# Tuning a minibinder against a lytic transglycosylase domain protein

The starting design is an 85-residue minibinder that rests its second and third helices on a largely helical patch of its target, a lytic transglycosylase domain-containing protein from Acetobacteraceae. All structures and binding effects here are computed predictions, not measurements.

Target sequence: MTDLPPCAAVAADAYHVPSAIIAHVVENSGQRGIGVMRIDPGWLPILERAGFDPTLVRDDVCMNIAAGAWILAWAGAGGHGGQPHQHEAPPPARPLPGALSTCVTRAAAHYHIPEVLFRAILLTEGGAVGRISRNPNGSYDMGPAQVNSTHLAELAHFGITRDELINDGCLNLHVGAWILARELDGHTPAEPGEFWRRVGNYNSRTPKLNQAYQRKVWRNASIAAQSQSHGPS

Starting binder: SLEEEVEEQIEKILKAFKGSKDKEGAENFSIFVKVYRIDGKKNIKENIKLLKEVIAGTKDEEIKELMKELLELMEEYKDEVDANN

Modelled complex:
């Protein structure tokens, strides 16, 4: 009995989200959130980076539905033609140590990347100051952002040593944010899959590993958007 | 050159922190220097913002004044970079 505007069908087709799911979300939108799709405000920086105008997401029912469908696309349609995953509770977020949290905010702002996204990546990586994680290809990942050792030659050119990258948490976070900014590049992706593929490049350009990483980051971004987007926008 | 003057002032501040009890200020400034060296010209506006935050958090008042001098140099450098692009 949901009387959706015609743009809902357009959004459903564009993002491969069943119209019935969009209708269900709109029909059950009695709680707070932005517009008829009840978008958590923490998504707005990610949506903006993906090409949605945050003012229109707030104020235009069709843009709101498109943005909501975009968010849902990875939950159900982001795999290799798979069905939506069975519902499961997302794993609990593990906050960064308080001393590093300020550095995360500063680094994200410095490199113009969405803070919610960067925090989601940091949660996905599960790194820590002093942590080294060996990869099967012989490379290794360092520190809270798990910066890959393939970057060491370039970073040495800037005067950054391996030991500093491992042991200086805030420097490591700045380098991680810089790497993510490069993977996202400056132009708007044409579709949601391109945005998430760029995010997955933080971990791997190998399609299977990239796609698995995308799903982990999306889950953590959903958690972070709910828990960290309490300020007005 | 302004780029050389910025680097000279950076080294002066790093030396000043060696004698300072403001360890948090020294650590924050060290991070600023490394970030600046990654993307200095390309991101001079954001590096100026980062330096302002480091200045605000620095407790050693003599070194804070040296950092304000660095800030002035970086503002001039930004104007030079903007004029050439």
């Amino acid at each position: 009995m949901t009387d959706l505007p015609p743009c809902a069908a357009v959004a459903a087709d564009a993002y491969h989200v069943p119209s019935a799911i969009i209708a269900h979300v709109v029909e059950n939108s009695g709680q707070r959130g932005i517009g008829v799709m009840r978008i958590d405000p923490g998504w707005l920086p990610i949506l903006e980076r993906a090409g949605f105008d945050p003012t229109l997401v707030r104020d235009d029912v069709c843009m709101n539905i498109a943005a909501g469908a975009w968010i849902l696309a990875w939950a159900g349609a982001g795999g290799h033609g798979g069905q939506p995953h069975q519902h499961e509770a997302p794993p609990p977020a593990r906050p960064l140590p308080g001393a590093l949290s300020t550095c995360v905010t500063r680094a994200a702002a410095h490199y113009h990347i969405p803070e919610v996204l960067f925090r989601a990546i940091l949660l996905t990586e599960g790194g820590a100051v002093g942590r080294i994680s060996r990869n099967p290809n012989g490379s290794y990942d360092m520190g809270p952002a798990q910066v890959n050792s393939t970057h060491l030659a370039e970073l040495a050119h800037f005067g950054i040593t391996r030991d500093e990258l491992i042991n200086d948490g805030c420097l490591n976070l700045h380098v991680g944010a810089w790497i993510l900014a490069r993977e996202l590049d400056g132009h708007t992706p044409a579709e949601p899959g391109e945005f998430w593929r760029r995010v997955g490049n933080y971990n791997s350009r190998t399609p299977k590993l990239n796609q698995a990483y995308q799903r982990k980051v999306w889950r953590n971004a959903s958690i972070a958007a709910q828990s960290q987007s309490h300020g007005p926008s | 050159s302004l780029e050389e003057e910025v680097e000279e002032q950076i080294e002066k501040i790093l030396k000043a922190f060696k004698g300072s009890k403001d360890k948090e200020g020294a650590e924050n400034f060290s991070i600023f220097v490394k970030v600046y060296r990654i993307d200095g010209k390309k991101n001079i506006k954001e590096n100026i913002k980062l330096l302002k935050e480091v200045i605000a958090g620095t407790k050693d008042e003599e070194i804070k004044e040296l950092m304000k001098e660095l800030l002035e140099l970086m503002e001039e450098y930004k104007d030079e970079v903007d004029a050439n692009n």

On the binder's helix 2, I38 lies against the target's F158, I160 and W178, while V35 touches H110 and H174. Binder K34 forms a salt bridge with target E164, and binder D39 and the loop residue N43 hydrogen-bond to target H110. From helix 3, E46 hydrogen-bonds to target H112, and E53 pairs with target R106.

Every mutation is in the binder, and each mutant is compared with the reference, meaning the best design so far.

## 1. How does I38M alter the interaction with the target?

The predicted interaction is greatly enhanced. Methionine keeps the target's F158 and W178 and trades I160 for V175, so its longer, unbranched chain probably fits this hydrophobic pocket better. Binder D39 also gains a hydrogen bond to target Y111, and binder I31 meets target D168. This mutant becomes the reference.

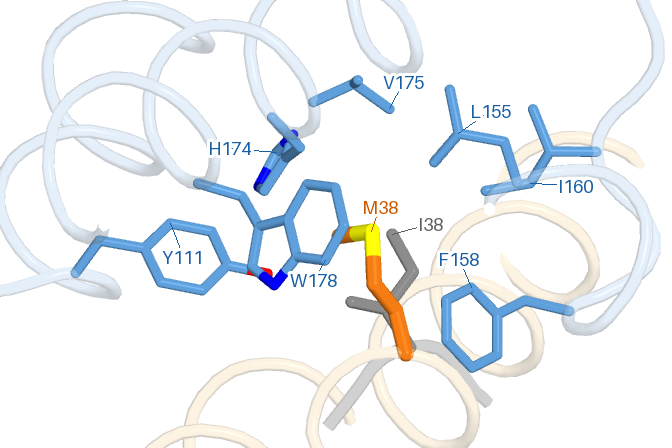
I38M beside target F158, V175 and W178, with the old side chain gray, the new one orange and target residues blue. The close-ups each come from a single predicted structure, whose polar contacts are dashed; only those that persist from model to model count as bonds in the text.

## 2. Do K21P and D39S strengthen the binder's hold?

No, predicted binding gets weaker. Serine still touches target Y111 but loses aspartate's hydrogen bonds to H110 and Y111, although binder N43 regains one to the H110 backbone. The lost bonds may matter, but so may the proline, in a loop with no lasting target contact.

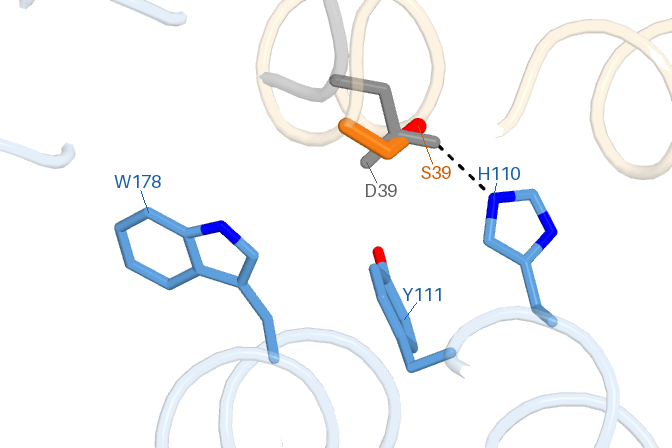
D39S with target H110, Y111 and W178.

## 3. Does binding survive N43L intact?

Yes, predicted binding is about the same. The loop asparagine only grazes target H110, Y111 and H112. Leucine settles against Y111, while binder I31 loses target D168, perhaps an even trade. The mutation is not kept.

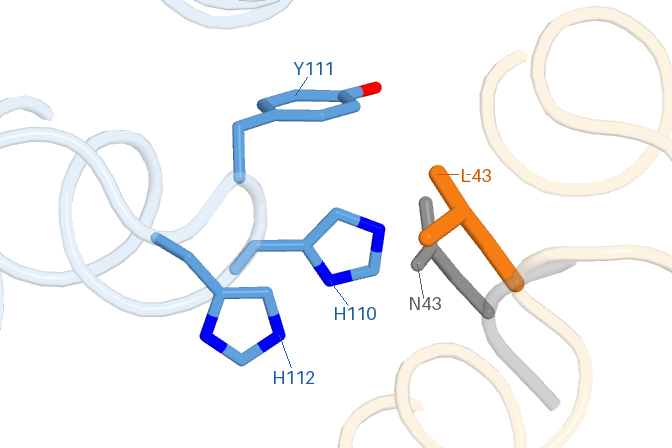
N43L near target H110, Y111 and H112.

## 4. How does predicted affinity change with M38L and L50Q?

It falls sharply. Leucine touches target I160 instead of V175, as isoleucine did, and the hydrogen bonds to target Y111 and H112 disappear. A branched side chain may suit the pocket less well, though Q50 on helix 3, newly against target R106, could share the blame.

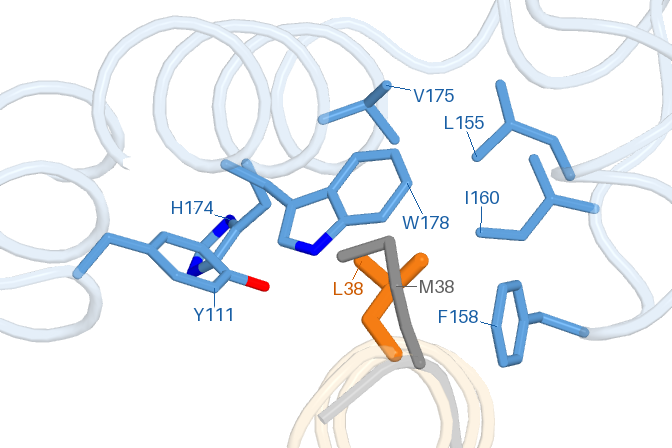
M38L among target F158, I160, V175 and W178.

## 5. Does E46H undermine what the reference does well?

Yes, it badly undermines predicted binding. Glutamate lies against target H110 and H112 and hydrogen-bonds to the latter. With histidine, the binder cannot be placed reliably. A carboxylate plausibly suits these two histidines better than another imidazole ring.

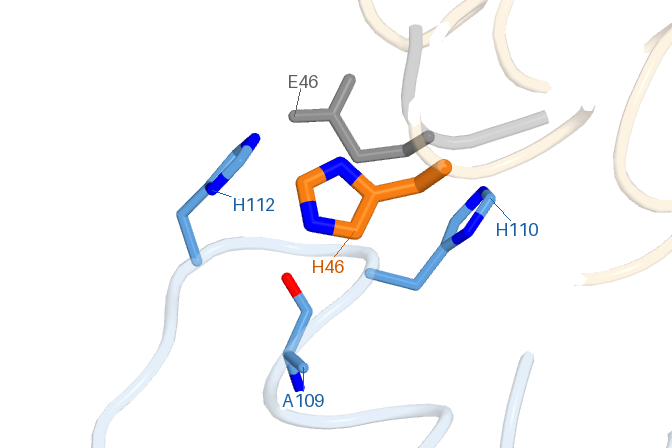
E46H beside target A109, H110 and H112.

## 6. What does E27P do to the interaction?

The modelled interaction is greatly diminished. Neither residue holds a contact with the target, but position 27 is in helix 2, and proline lacks the amide hydrogen a helix relies on. A distorted helix could explain why binder I31 loses target D168 and binder D39 loses its bond to Y111.

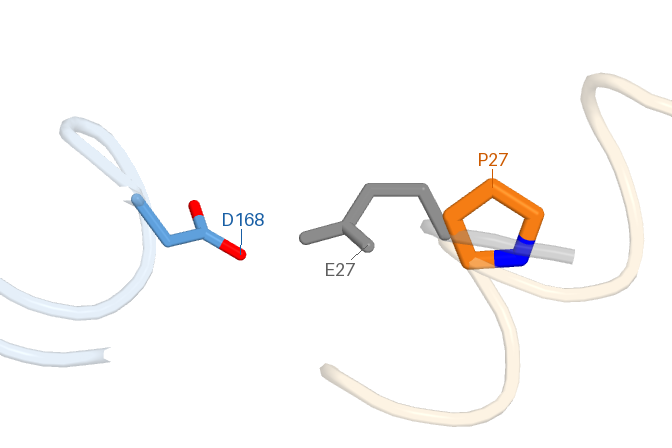
E27P shown with target D168.

## 7. Do V35I, M38L and N43T tighten the binder's grip?

No, predicted binding weakens. I35 keeps valine's partners, and T43 rests on target H110 and Y111. However, L38 again misses target V175, and binder D39 loses both hydrogen bonds. Leucine is a reasonable suspect, though it is never tested alone.

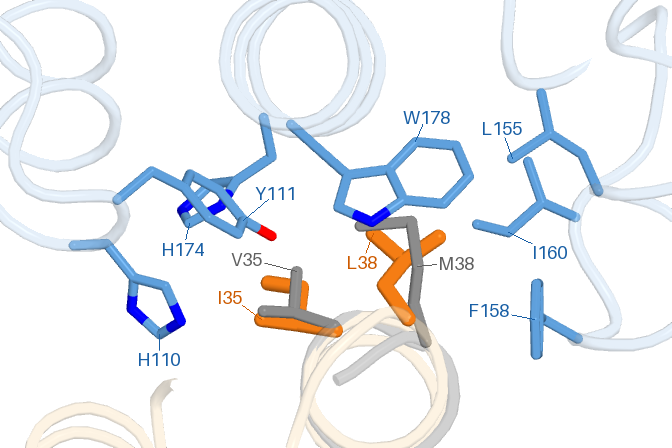
M38L and V35I with target H110, F158, H174 and W178.

## 8. Does binding come through D39T and N47T intact?

No, it is predicted to weaken severely. In the reference, D39 bonds to target H110 and Y111, while N47 on helix 3 only brushes H110. Threonine may be unable to replace those bonds, but the mutant has no dependable bound structure to check.

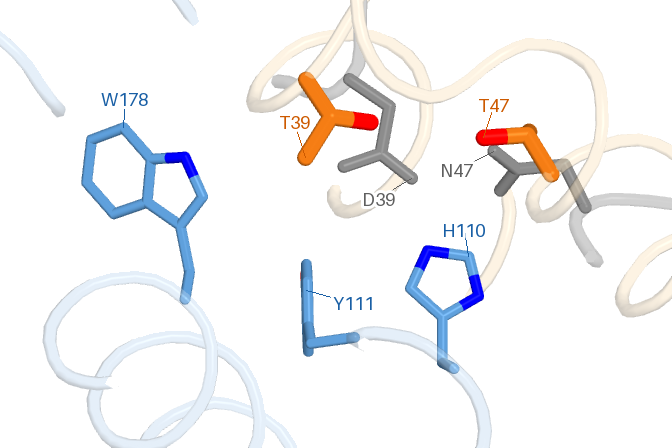
D39T and N47T near target H110, Y111 and W178.

## 9. What happens to predicted affinity with M38R and E53D?

It drops steeply, and no convincing binding arrangement emerges. Arginine brings a charge to the position facing the target's hydrophobic pocket, which is probably costly. Aspartate also shortens the side chain that paired with target R106, and the two effects cannot be separated.

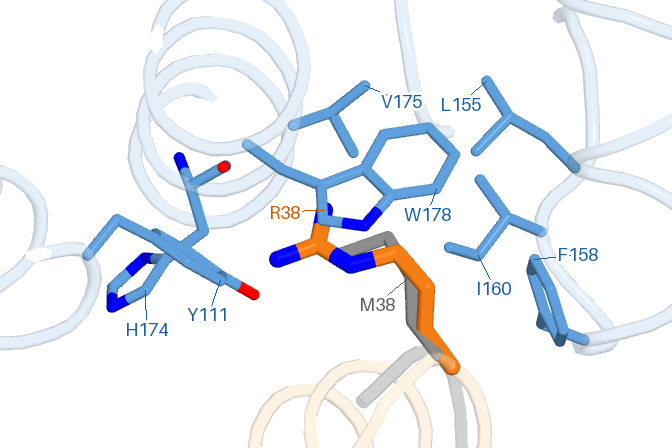
M38R, overlaid on the reference's pose, among target F158, V175 and W178.

## 10. Do E27K, D39N and E46V undercut the reference?

Yes, predicted binding suffers greatly, and the binder's placement becomes uncertain. Three acidic side chains go at once, two of which hydrogen-bonded to target H110, Y111 or H112. Valine cannot replace the bond to H112, but that is only one candidate cause.

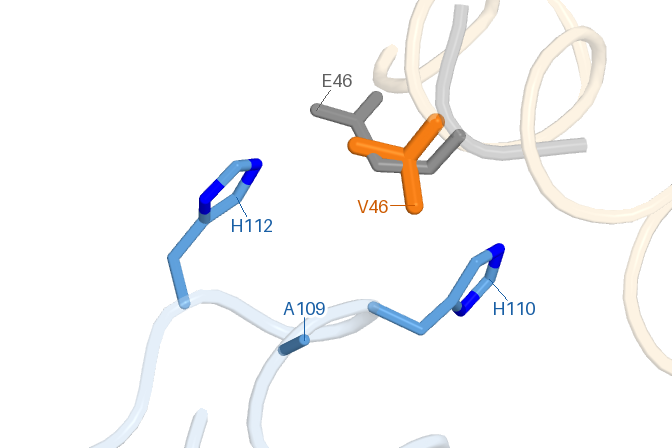
E46V beside target A109, H110 and H112.

## 11. How does D39L affect the interaction?

The computed interaction is much diminished, leaving no trustworthy complex to inspect. Leucine resembles aspartate in shape, but its side chain cannot hydrogen-bond to target H110 or Y111. A bulkier, nonpolar group seems poorly suited to this polar spot.

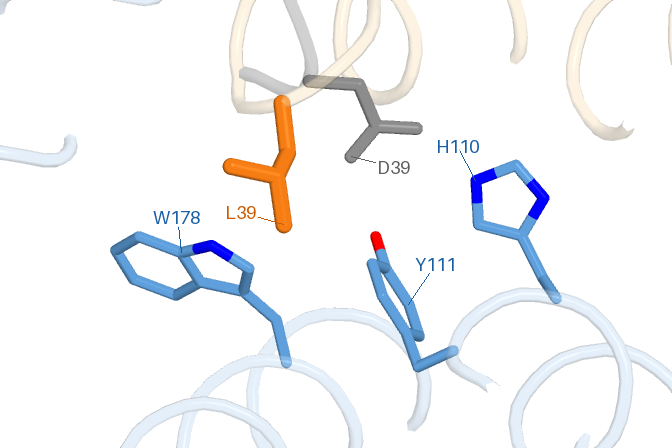
D39L with target H110, Y111 and W178.

## 12. Do I31F and N43H strengthen the hold on the target?

Yes, they strengthen predicted binding. On helix 2, I31 touched target D168, whereas F31 lies against C170, L171 and H174. H43 meets target Y111, and binder K42 gains a salt bridge to target D185. Broader ring packing is a plausible explanation, though neither mutation is isolated. Both join I38M in the new reference.

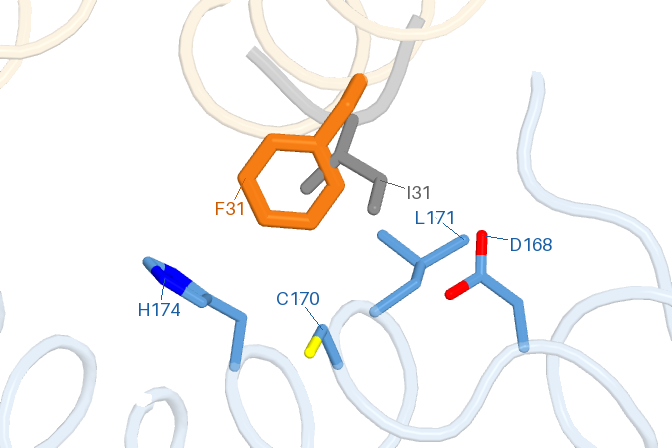
I31F among target D168, C170, L171 and H174.

## 13. Does binding withstand E46H and E53D?

No, it weakens in the prediction. H46 gives up target H112 and bonds to the backbone of A109 instead. D53 loses target R106, and the salt bridge to target D185 also goes. The result agrees with the earlier loss from E46H alone, although E53D may contribute.

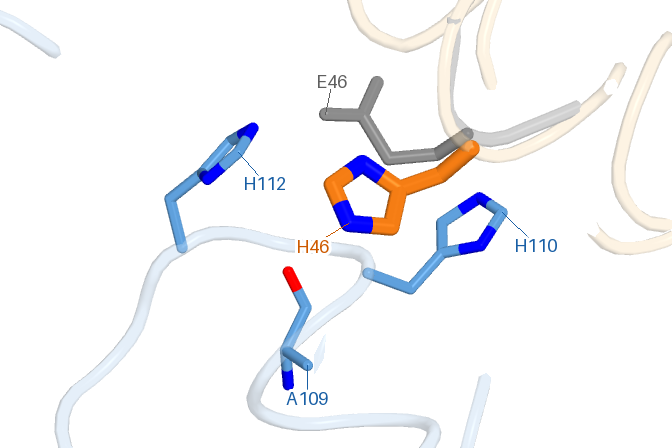
E46H near target A109, H110 and H112.

## 14. How does predicted affinity respond to M38W?

It falls a long way. Methionine nestles among target Y111, F158, V175 and W178, while the tryptophan mutant finds no reliable placement. The rigid double ring is probably too large for this pocket.

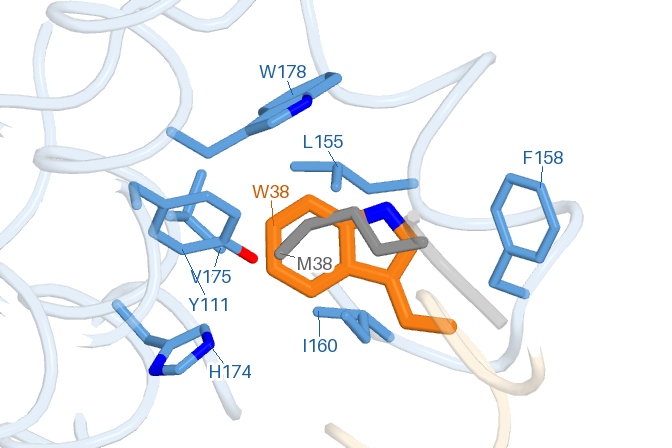
M38W among target Y111, F158, V175 and W178.

## 15. Do K34R and M38F compromise the reference's strengths?

Yes, predicted binding is far poorer. R34 keeps the salt bridge to target E164 and bonds to the G159 backbone, but loses lysine's packing against I160 and L171. F38 exchanges target Y111 and V175 for L155 and I160, and binder R37 and K42 lose their partners. Either larger side chain could be shifting helix 2.

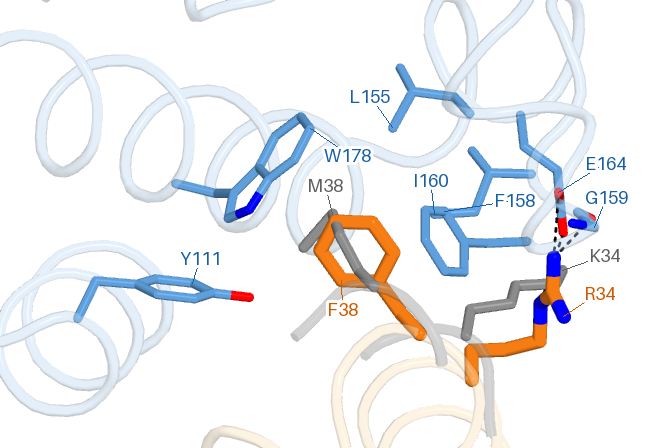
M38F and K34R with target F158, G159, I160, E164 and W178.

## 16. How do F31W, D39E and E53G change the interaction?

The predicted interaction is greatly reduced. W31 keeps phenylalanine's partners, the longer E39 moves from target Y111 to W178, and G53 loses target R106. Glycine may also loosen helix 3, but the contacts do not single out a cause.

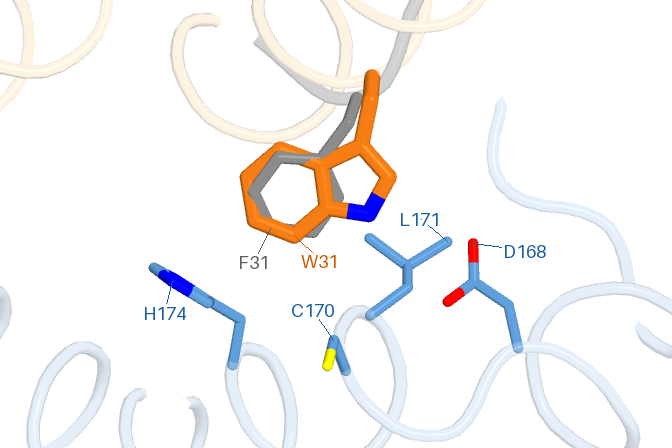
F31W beside target C170, L171 and H174.

## 17. Do V35I, D39S and H43Y make the binder hold more firmly?

Yes, predicted binding is stronger. I35 still touches target H174 and Y43 still touches Y111, while S39 only skims the surface where aspartate met Y111. These contacts explain little, though the larger residues at 35 and 43 may pack more snugly. D39S appeared earlier in a weaker mutant, so its own effect remains unclear. All three mutations enter the reference.

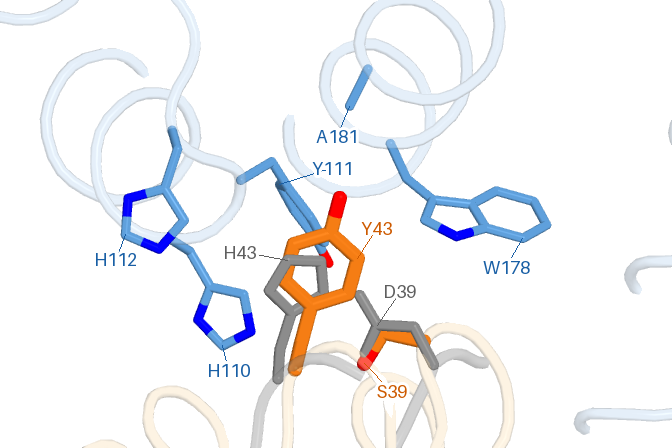
H43Y and D39S near target H110, Y111, W178 and A181.

## 18. Does binding stay intact with E53R?

Yes, predicted binding holds roughly steady. Arginine replaces the salt bridge to target R106 with a close pair of positive charges, yet still lies against that residue. Binder F31 also regains target C170. The salt bridge appears dispensable here, and the reference stays unchanged.

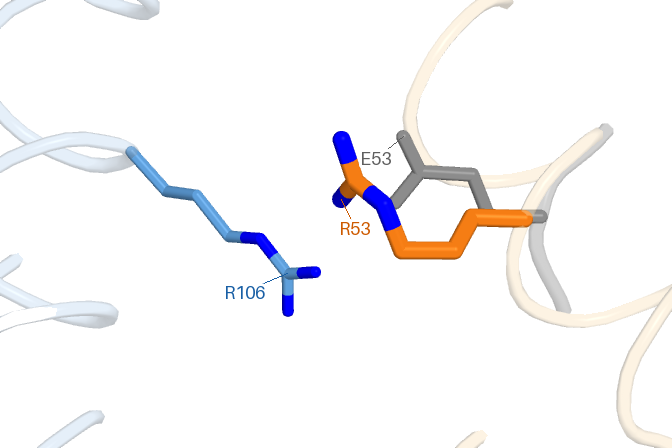
E53R next to target R106.

## What this target wants from a binder

The best design overall is mutant 17, which carries I31F, V35I, I38M, D39S and N43Y relative to the start and is predicted to bind far better.

Final binder: SLEEEVEEQIEKILKAFKGSKDKEGAENFSFFVKIYRMSGKKYIKENIKLLKEVIAGTKDEEIKELMKELLELMEEYKDEVDANN

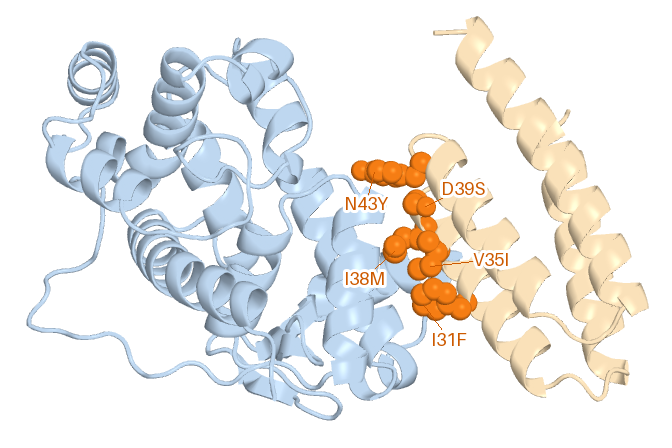
The final complex, with the target pale blue, the binder pale orange and side chains that differ from the start as orange spheres.

The predictions favor a flexible, unbranched hydrophobic residue at binder position 38, where methionine reaches target L155, F158, V175 and W178. Isoleucine and tryptophan fare much worse, and every combination containing leucine, phenylalanine or arginine there loses ground. They also favor glutamate at 46, hydrogen-bonded to target H112.

Other preferences rest on combined mutations and are less certain: phenylalanine at 31 against target L171 and H174, lysine at 34 paired with E164, valine or isoleucine at 35 against H174, and an aromatic ring at 43 against Y111. Position 39 does best with aspartate or, in the final setting, serine, while position 53 tolerates a reversed charge.

The predictions argue against leucine at 39, histidine at 46 and proline at 27, where a residue with no lasting target contact appears able to unsettle the helix that carries much of the interface.